The target was citrate lyase holo-[acyl-carrier protein] synthase from Hathewaya histolytica.

Target sequence: MWRRLSLVIPHIRIMYSAEDVLNAREYRVSFQEDLIEEYKETLVVMRVNYPGIEKDNRLTRDIIGIMKEEVYKIFQADILFSKEDFTAEGPLVFWVIKGDSLKIKKTTVDIEETHILGRTLDIDVYNALGNSLSRSDIGYDKRVCFLCNEYAHLCVRSKKHNIKSIIDFIENRYEKYINMEKVHDDK

Starting minibinder sequence: DDDNDEGIPPADVAITRELIARLRVVVETSDDPEDRDAIYRAGSKHLKKNAKSWEKFKRQFIPLVQPLL

Modelled complex:
Amino acid sequence: MWRRLSLVIPHIRIMYSAEDVLNAREYRVSFQEDLIEEYKETLVVMRVNYPGIEKDNRLTRDIIGIMKEEVYKIFQADILFSKEDFTAEGPLVFWVIKGDSLKIKKTTVDIEETHILGRTLDIDVYNALGNSLSRSDIGYDKRVCFLCNEYAHLCVRSKKHNIKSIIDFIENRYEKYINMEKVHDDK
Amino acid sequence: DDDNDEGIPPADVAITRELIARLRVVVETSDDPEDRDAIYRAGSKHLKKNAKSWEKFKRQFIPLVQPLL
């Protein structure tokens, strides 16, 4: 069971700069290194794959809130640490999870591929030594762009899709999720 | 001369030049965000102690990466 963030503050649009994003990444990497050193177990870091500077918004907060509960249901008693954070990088969830890091990676890739909101996420997995695990480490192909069939990192670098198209995709997946939940609740 | 490098140690000018030269290559040749982020961390580590050095580095760094954030 996940504890909601105890401080309930109305969602406010935070105006971040590009420097704020870069500084938040620097802090996050340092924090992740500290977690690995402290626990020496698998680290999982989840973000919404939202483009541009305004990554912390109502949509990304709603998606992360939904998906943190889904991840909690799967790992439950194996979770040694969890933290939800809101920075210039948008909503983040950190977990330290006891278990085989390759099996954990497979589970997170399955979430990304099969859950209706999964394609909107970026779930990174680091082993107890701090090495990032890739899809190829578990026999999977590289991640593909959710708007086309190119590999995702090449698609972003080429700027093939504008920011609005990416945001529209994420909004549409969220709307589909909400509508599915209404139908499911009618059972 | 006073506006560009005054108050900036020659070593910091050299570090900035080297890091920005690397960045210009990386933004054209690498698809890995870590390659850019490592350059930012190196700048932070070596240049933050001198405010003018750090600001000069950021002025050159941020415009090159901002479209990729």

All structures and outcomes described here were model-based predictions, and none was tested experimentally.

## Mutant 1

The starting design served as the first template. Its isoleucine 62, which rested against target Glu19 from helix 3, was changed to methionine. Computationally, this mutant bound less favorably than the template. It could not be placed reliably on the target, but a flexible methionine may have fitted less well than the branched isoleucine.

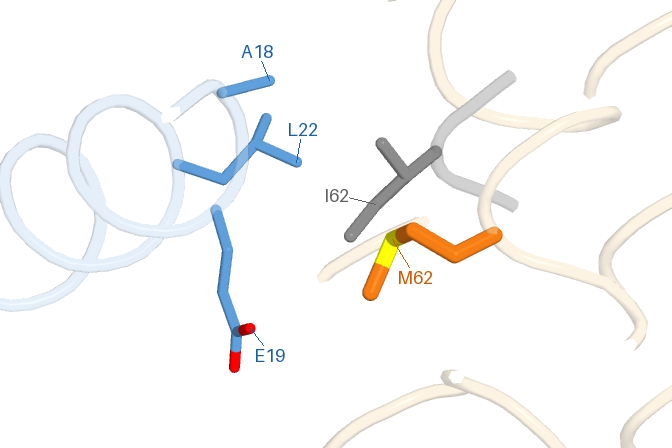
Isoleucine 62 to methionine, overlaid on the template's pose, with the old side chain gray, the new one orange and target Ala18, Glu19 and Leu22 blue. In every panel, a dashed line is a polar contact in that particular model; only those that persist from model to model count as bonds in the text.

## Mutant 2

Binder glutamate 28, in helix 1, made a backbone hydrogen bond to target Arg157 and was swapped to lysine. Predicted affinity was similar, and the template was kept. Lys28 only grazed Arg157, and binder Leu69 lost contact with target Ile53, suggesting that neither interaction was essential.

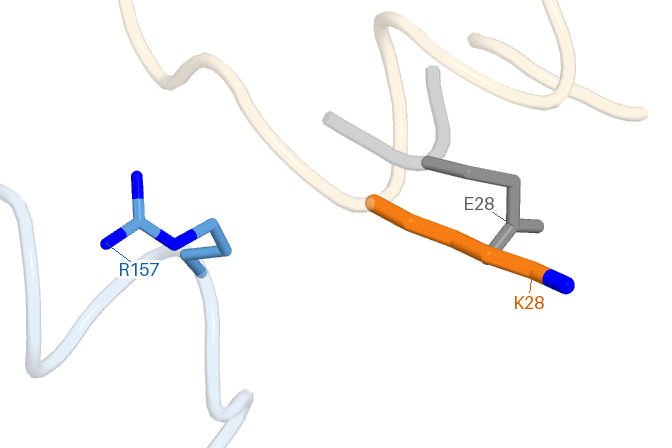
Glutamate 28 to lysine, beside target Arg157.

## Mutant 3

Serine 30, a binder loop residue that just brushed target Arg157, was changed to methionine. The binder was now predicted to engage the target less readily. No dependable binding arrangement emerged, and the serine's marginal contact did not explain the loss.

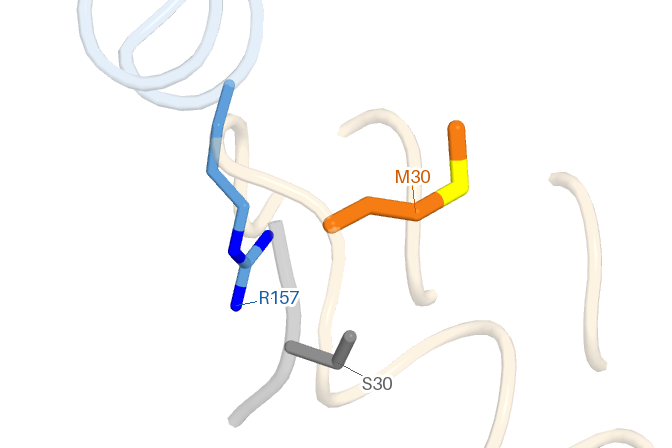
Serine 30 to methionine, overlaid on the template's pose near target Arg157.

## Mutant 4

The binder's terminal leucine 69 was swapped to glutamate. The leucine had lain against target Ala18, Val21 and Ile53, with a backbone hydrogen bond to target Lys55. Introducing glutamate brought a decline in modelled binding. The binder's position became uncertain, plausibly because a charged group was poorly suited to this nonpolar patch.

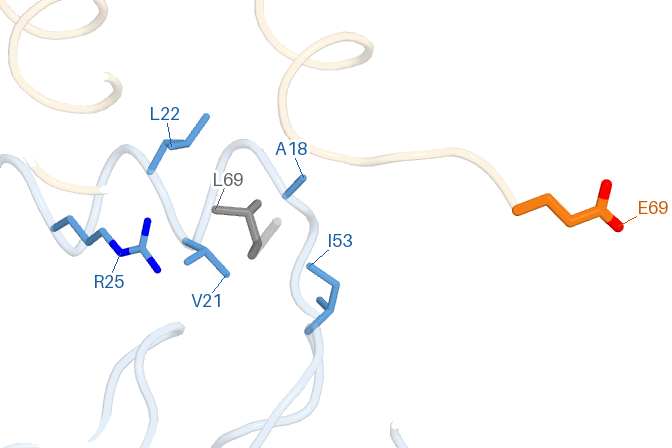
Leucine 69 to glutamate, overlaid on the template's pose near target Ala18, Val21 and Ile53.

## Mutant 5

Proline 33, in binder helix 2, had no persistent target contact and was changed to glutamate. When this swap was applied, predicted binding went up. Binder Glu33 lay against target Arg25 and formed salt bridges with it and target Arg47, so the gain probably came from complementing their positive charge. This mutant became the template.

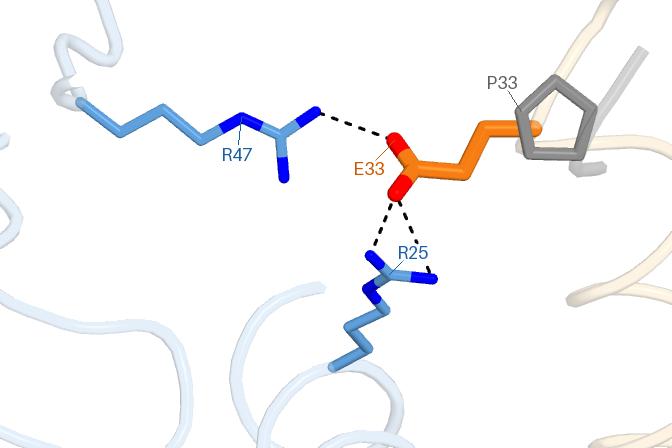
Proline 33 to glutamate, with target Arg25 and Arg47.

## Mutant 6

Proline 67, in binder helix 3, lightly touched target Lys159 and was swapped to leucine. The mutant showed far poorer computed binding and was set aside. It had no well-defined placement on the target. So faint a contact hardly explained the loss, though the proline ring may have shaped the end of the helix.

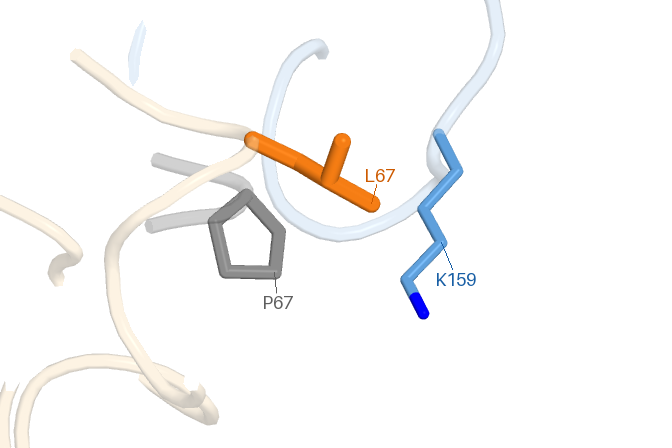
Proline 67 to leucine, near target Lys159.

## Mutant 7

Aspartate 37, in binder helix 2, formed a salt bridge with target Arg25 and was changed to isoleucine. In the model, this mutant bound more favorably than the template, which it replaced. Ile37 sat against target Arg25 and Val29. Binder Glu33 gained a salt bridge to target Arg28 while nearing the like-charged target Glu89, and binder Glu34 gained a hydrogen bond to target Tyr126. Isoleucine probably suited the valine and the aliphatic stretch of Arg25, although the new polar contacts may also have helped.

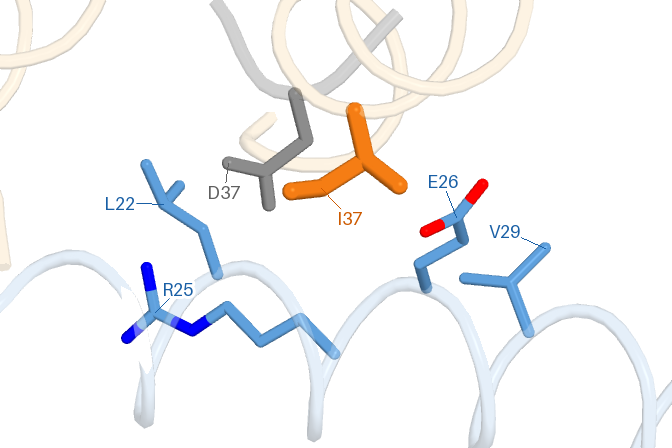
Aspartate 37 to isoleucine, with target Leu22, Arg25, Glu26 and Val29.

## Mutant 8

Valine 65, which met target Leu22 from binder helix 3, was swapped to threonine. Predicted affinity was lower than the template's. Thr65 scarcely reached Leu22, and binder Pro67 no longer rested on target Lys159. Exchanging a methyl group for a hydroxyl likely weakened a hydrophobic contact, despite the similar shape.

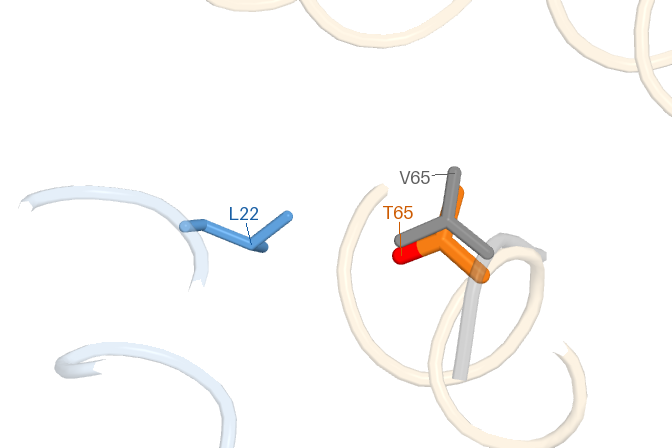
Valine 65 to threonine, beside target Leu22.

## Mutant 9

Tyrosine 40, in binder helix 2, was changed to phenylalanine. The tyrosine had leaned on target Leu22 and Glu26 and hydrogen bonded to target Asn23. The binder was now expected to engage the target far less readily. Phe40 kept the packing but lost the hydrogen bond, which suggested that the ring needed a polar group facing Asn23.

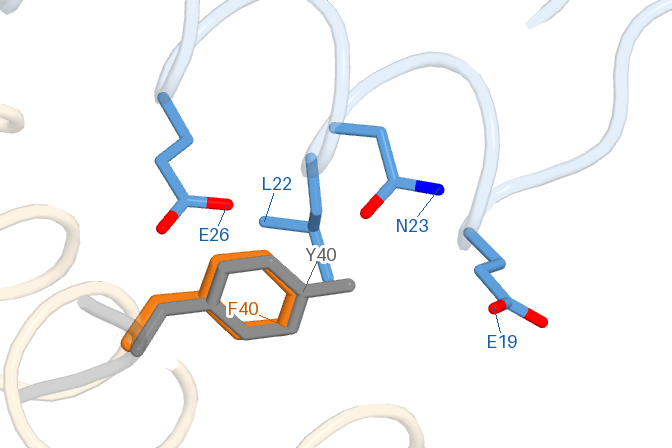
Tyrosine 40 to phenylalanine, with target Glu19, Leu22, Asn23 and Glu26.

## Mutant 10

Binder proline 67, which in this template pressed against target Lys159, was swapped to serine. Introducing serine produced a steep decline in predicted binding, and no reliable complex was obtained. Since both bulky leucine and small, polar serine fared badly, proline's constrained backbone or ring shape was probably what mattered.

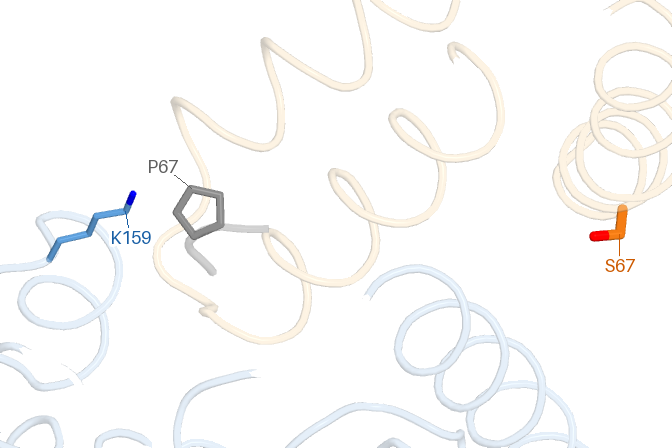
Proline 67 to serine, overlaid on the template's pose near target Lys159.

## Mutant 11

Binder leucine 69, now resting on target Ala18, was changed to aspartate. With this swap applied, computed binding went down sharply. The model could not settle on a placement for the binder. As with glutamate, the likely cause was a carboxylate facing a nonpolar surface.

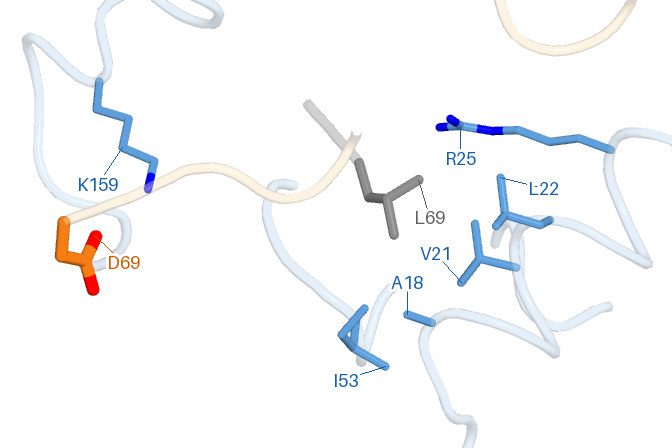
Leucine 69 to aspartate, overlaid on the template's pose near target Ala18, Val21, Leu22 and Ile53.

## Mutant 12

Binder tyrosine 40, still touching target Leu22 and Glu26 and hydrogen bonded to target Asn23, was swapped to tryptophan. The mutant showed better predicted binding and became the template. Trp40 retained those contacts, reached target Glu19 and added a hydrogen bond to Glu26. Meanwhile, binder Ser44 lost its hydrogen bond to that glutamate, and binder Gln66 its contact with target Ala18. The indole apparently offered a broader surface while, unlike phenylalanine, keeping a hydrogen bond donor.

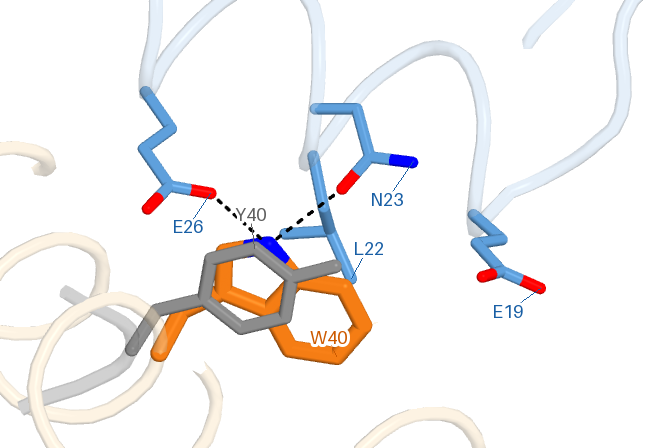
Tyrosine 40 to tryptophan, with target Glu19, Leu22, Asn23 and Glu26.

## Mutant 13

Serine 44, in binder helix 2, now only skimmed target Glu26 and was changed to lysine. Computationally, the mutant bound comparably to the template, which was retained. Lys44 hydrogen bonded to target Asn23 and lay along Glu26, forming a salt bridge with it. Binder Glu34 gained contact with target Val29, but binder Arg41 lost a hydrogen bond to target Ser30. That loss, or the cost of ordering a flexible lysine, may have offset the gains.

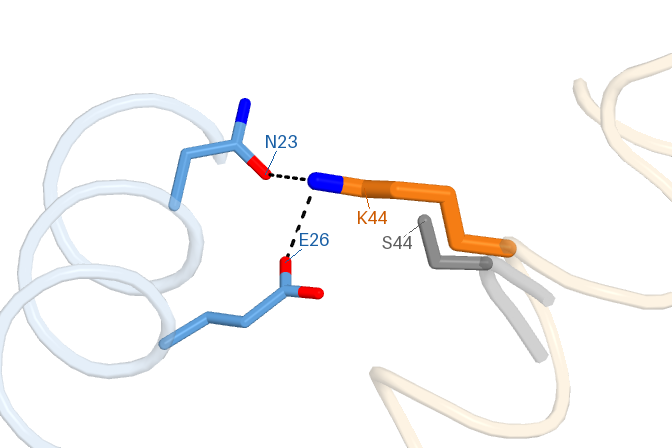
Serine 44 to lysine, with target Asn23 and Glu26.

## Mutant 14

Alanine 42, in binder helix 2, made no lasting target contact and was swapped to glutamate. Modelled affinity was similar, so the template stood. Glu42 also stayed clear of the target, which probably explained the tolerance.

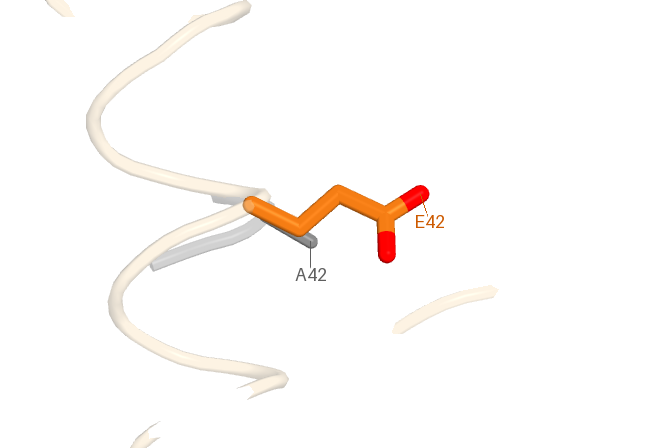
Alanine 42 to glutamate, with no target residue near enough to be drawn.

## Mutant 15

Glutamate 34, in binder helix 2, touched and hydrogen bonded to target Tyr126 and was changed to leucine. The binder was predicted to engage the target much as before, and the swap was not kept. Leu34 met target Val29 instead, as did binder Ile37, so nonpolar packing may have compensated for the lost polar contact.

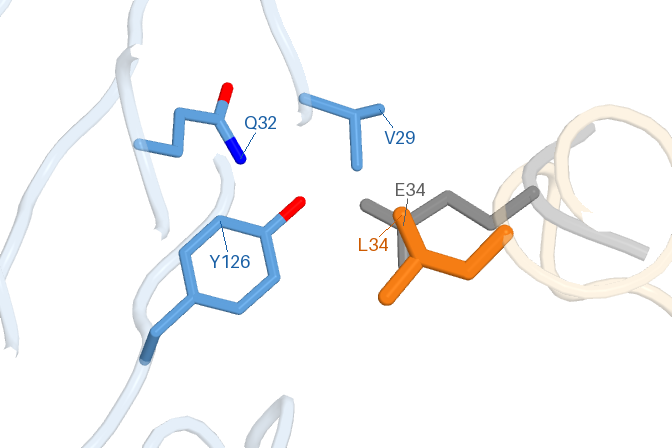
Glutamate 34 to leucine, with target Val29, Gln32 and Tyr126.

## The resulting design

The best design was mutant 12, which carried proline 33 to glutamate, aspartate 37 to isoleucine and tyrosine 40 to tryptophan. It was predicted to bind far better than the starting design, and its interface was modelled with confidence.

Final sequence: DDDNDEGIPPADVAITRELIARLRVVVETSDDEEDRIAIWRAGSKHLKKNAKSWEKFKRQFIPLVQPLL

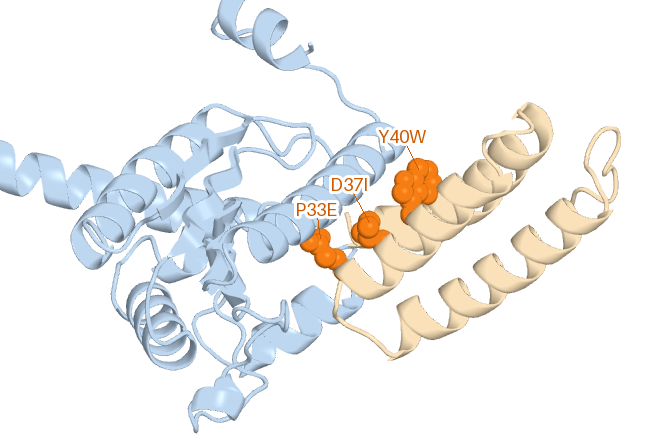
The final complex, with the target pale blue, the binder pale orange and the side chains that differ from the start as orange spheres.

On binder helix 2, the predictions favored glutamate at position 33, facing target Arg25, Arg28 and Arg47, and a hydrophobic isoleucine at 37, against Arg25. At 40 they favored a large aromatic side chain able to hydrogen bond to target Asn23, with tryptophan the best of those tried. The swaps at binder positions 28, 34, 42 and 44 made little difference, even where they added contacts.

Toward the binder's C-terminus, the predictions favored keeping the nonpolar residues: Ile62 against target Glu19, Val65 and Leu69 on the target's Ala18 and Leu22 patch, and proline at 67. Binder Phe61 also met target Leu22, while binder Arg41 and Lys58 formed salt bridges with target Glu33 and Glu19, respectively, but these positions were never varied. The swaps to avoid, by these predictions, were acidic residues at 69, polar threonine at 65, methionine at 30 or 62, replacement of Pro67, and loss of the hydrogen bonding group at 40.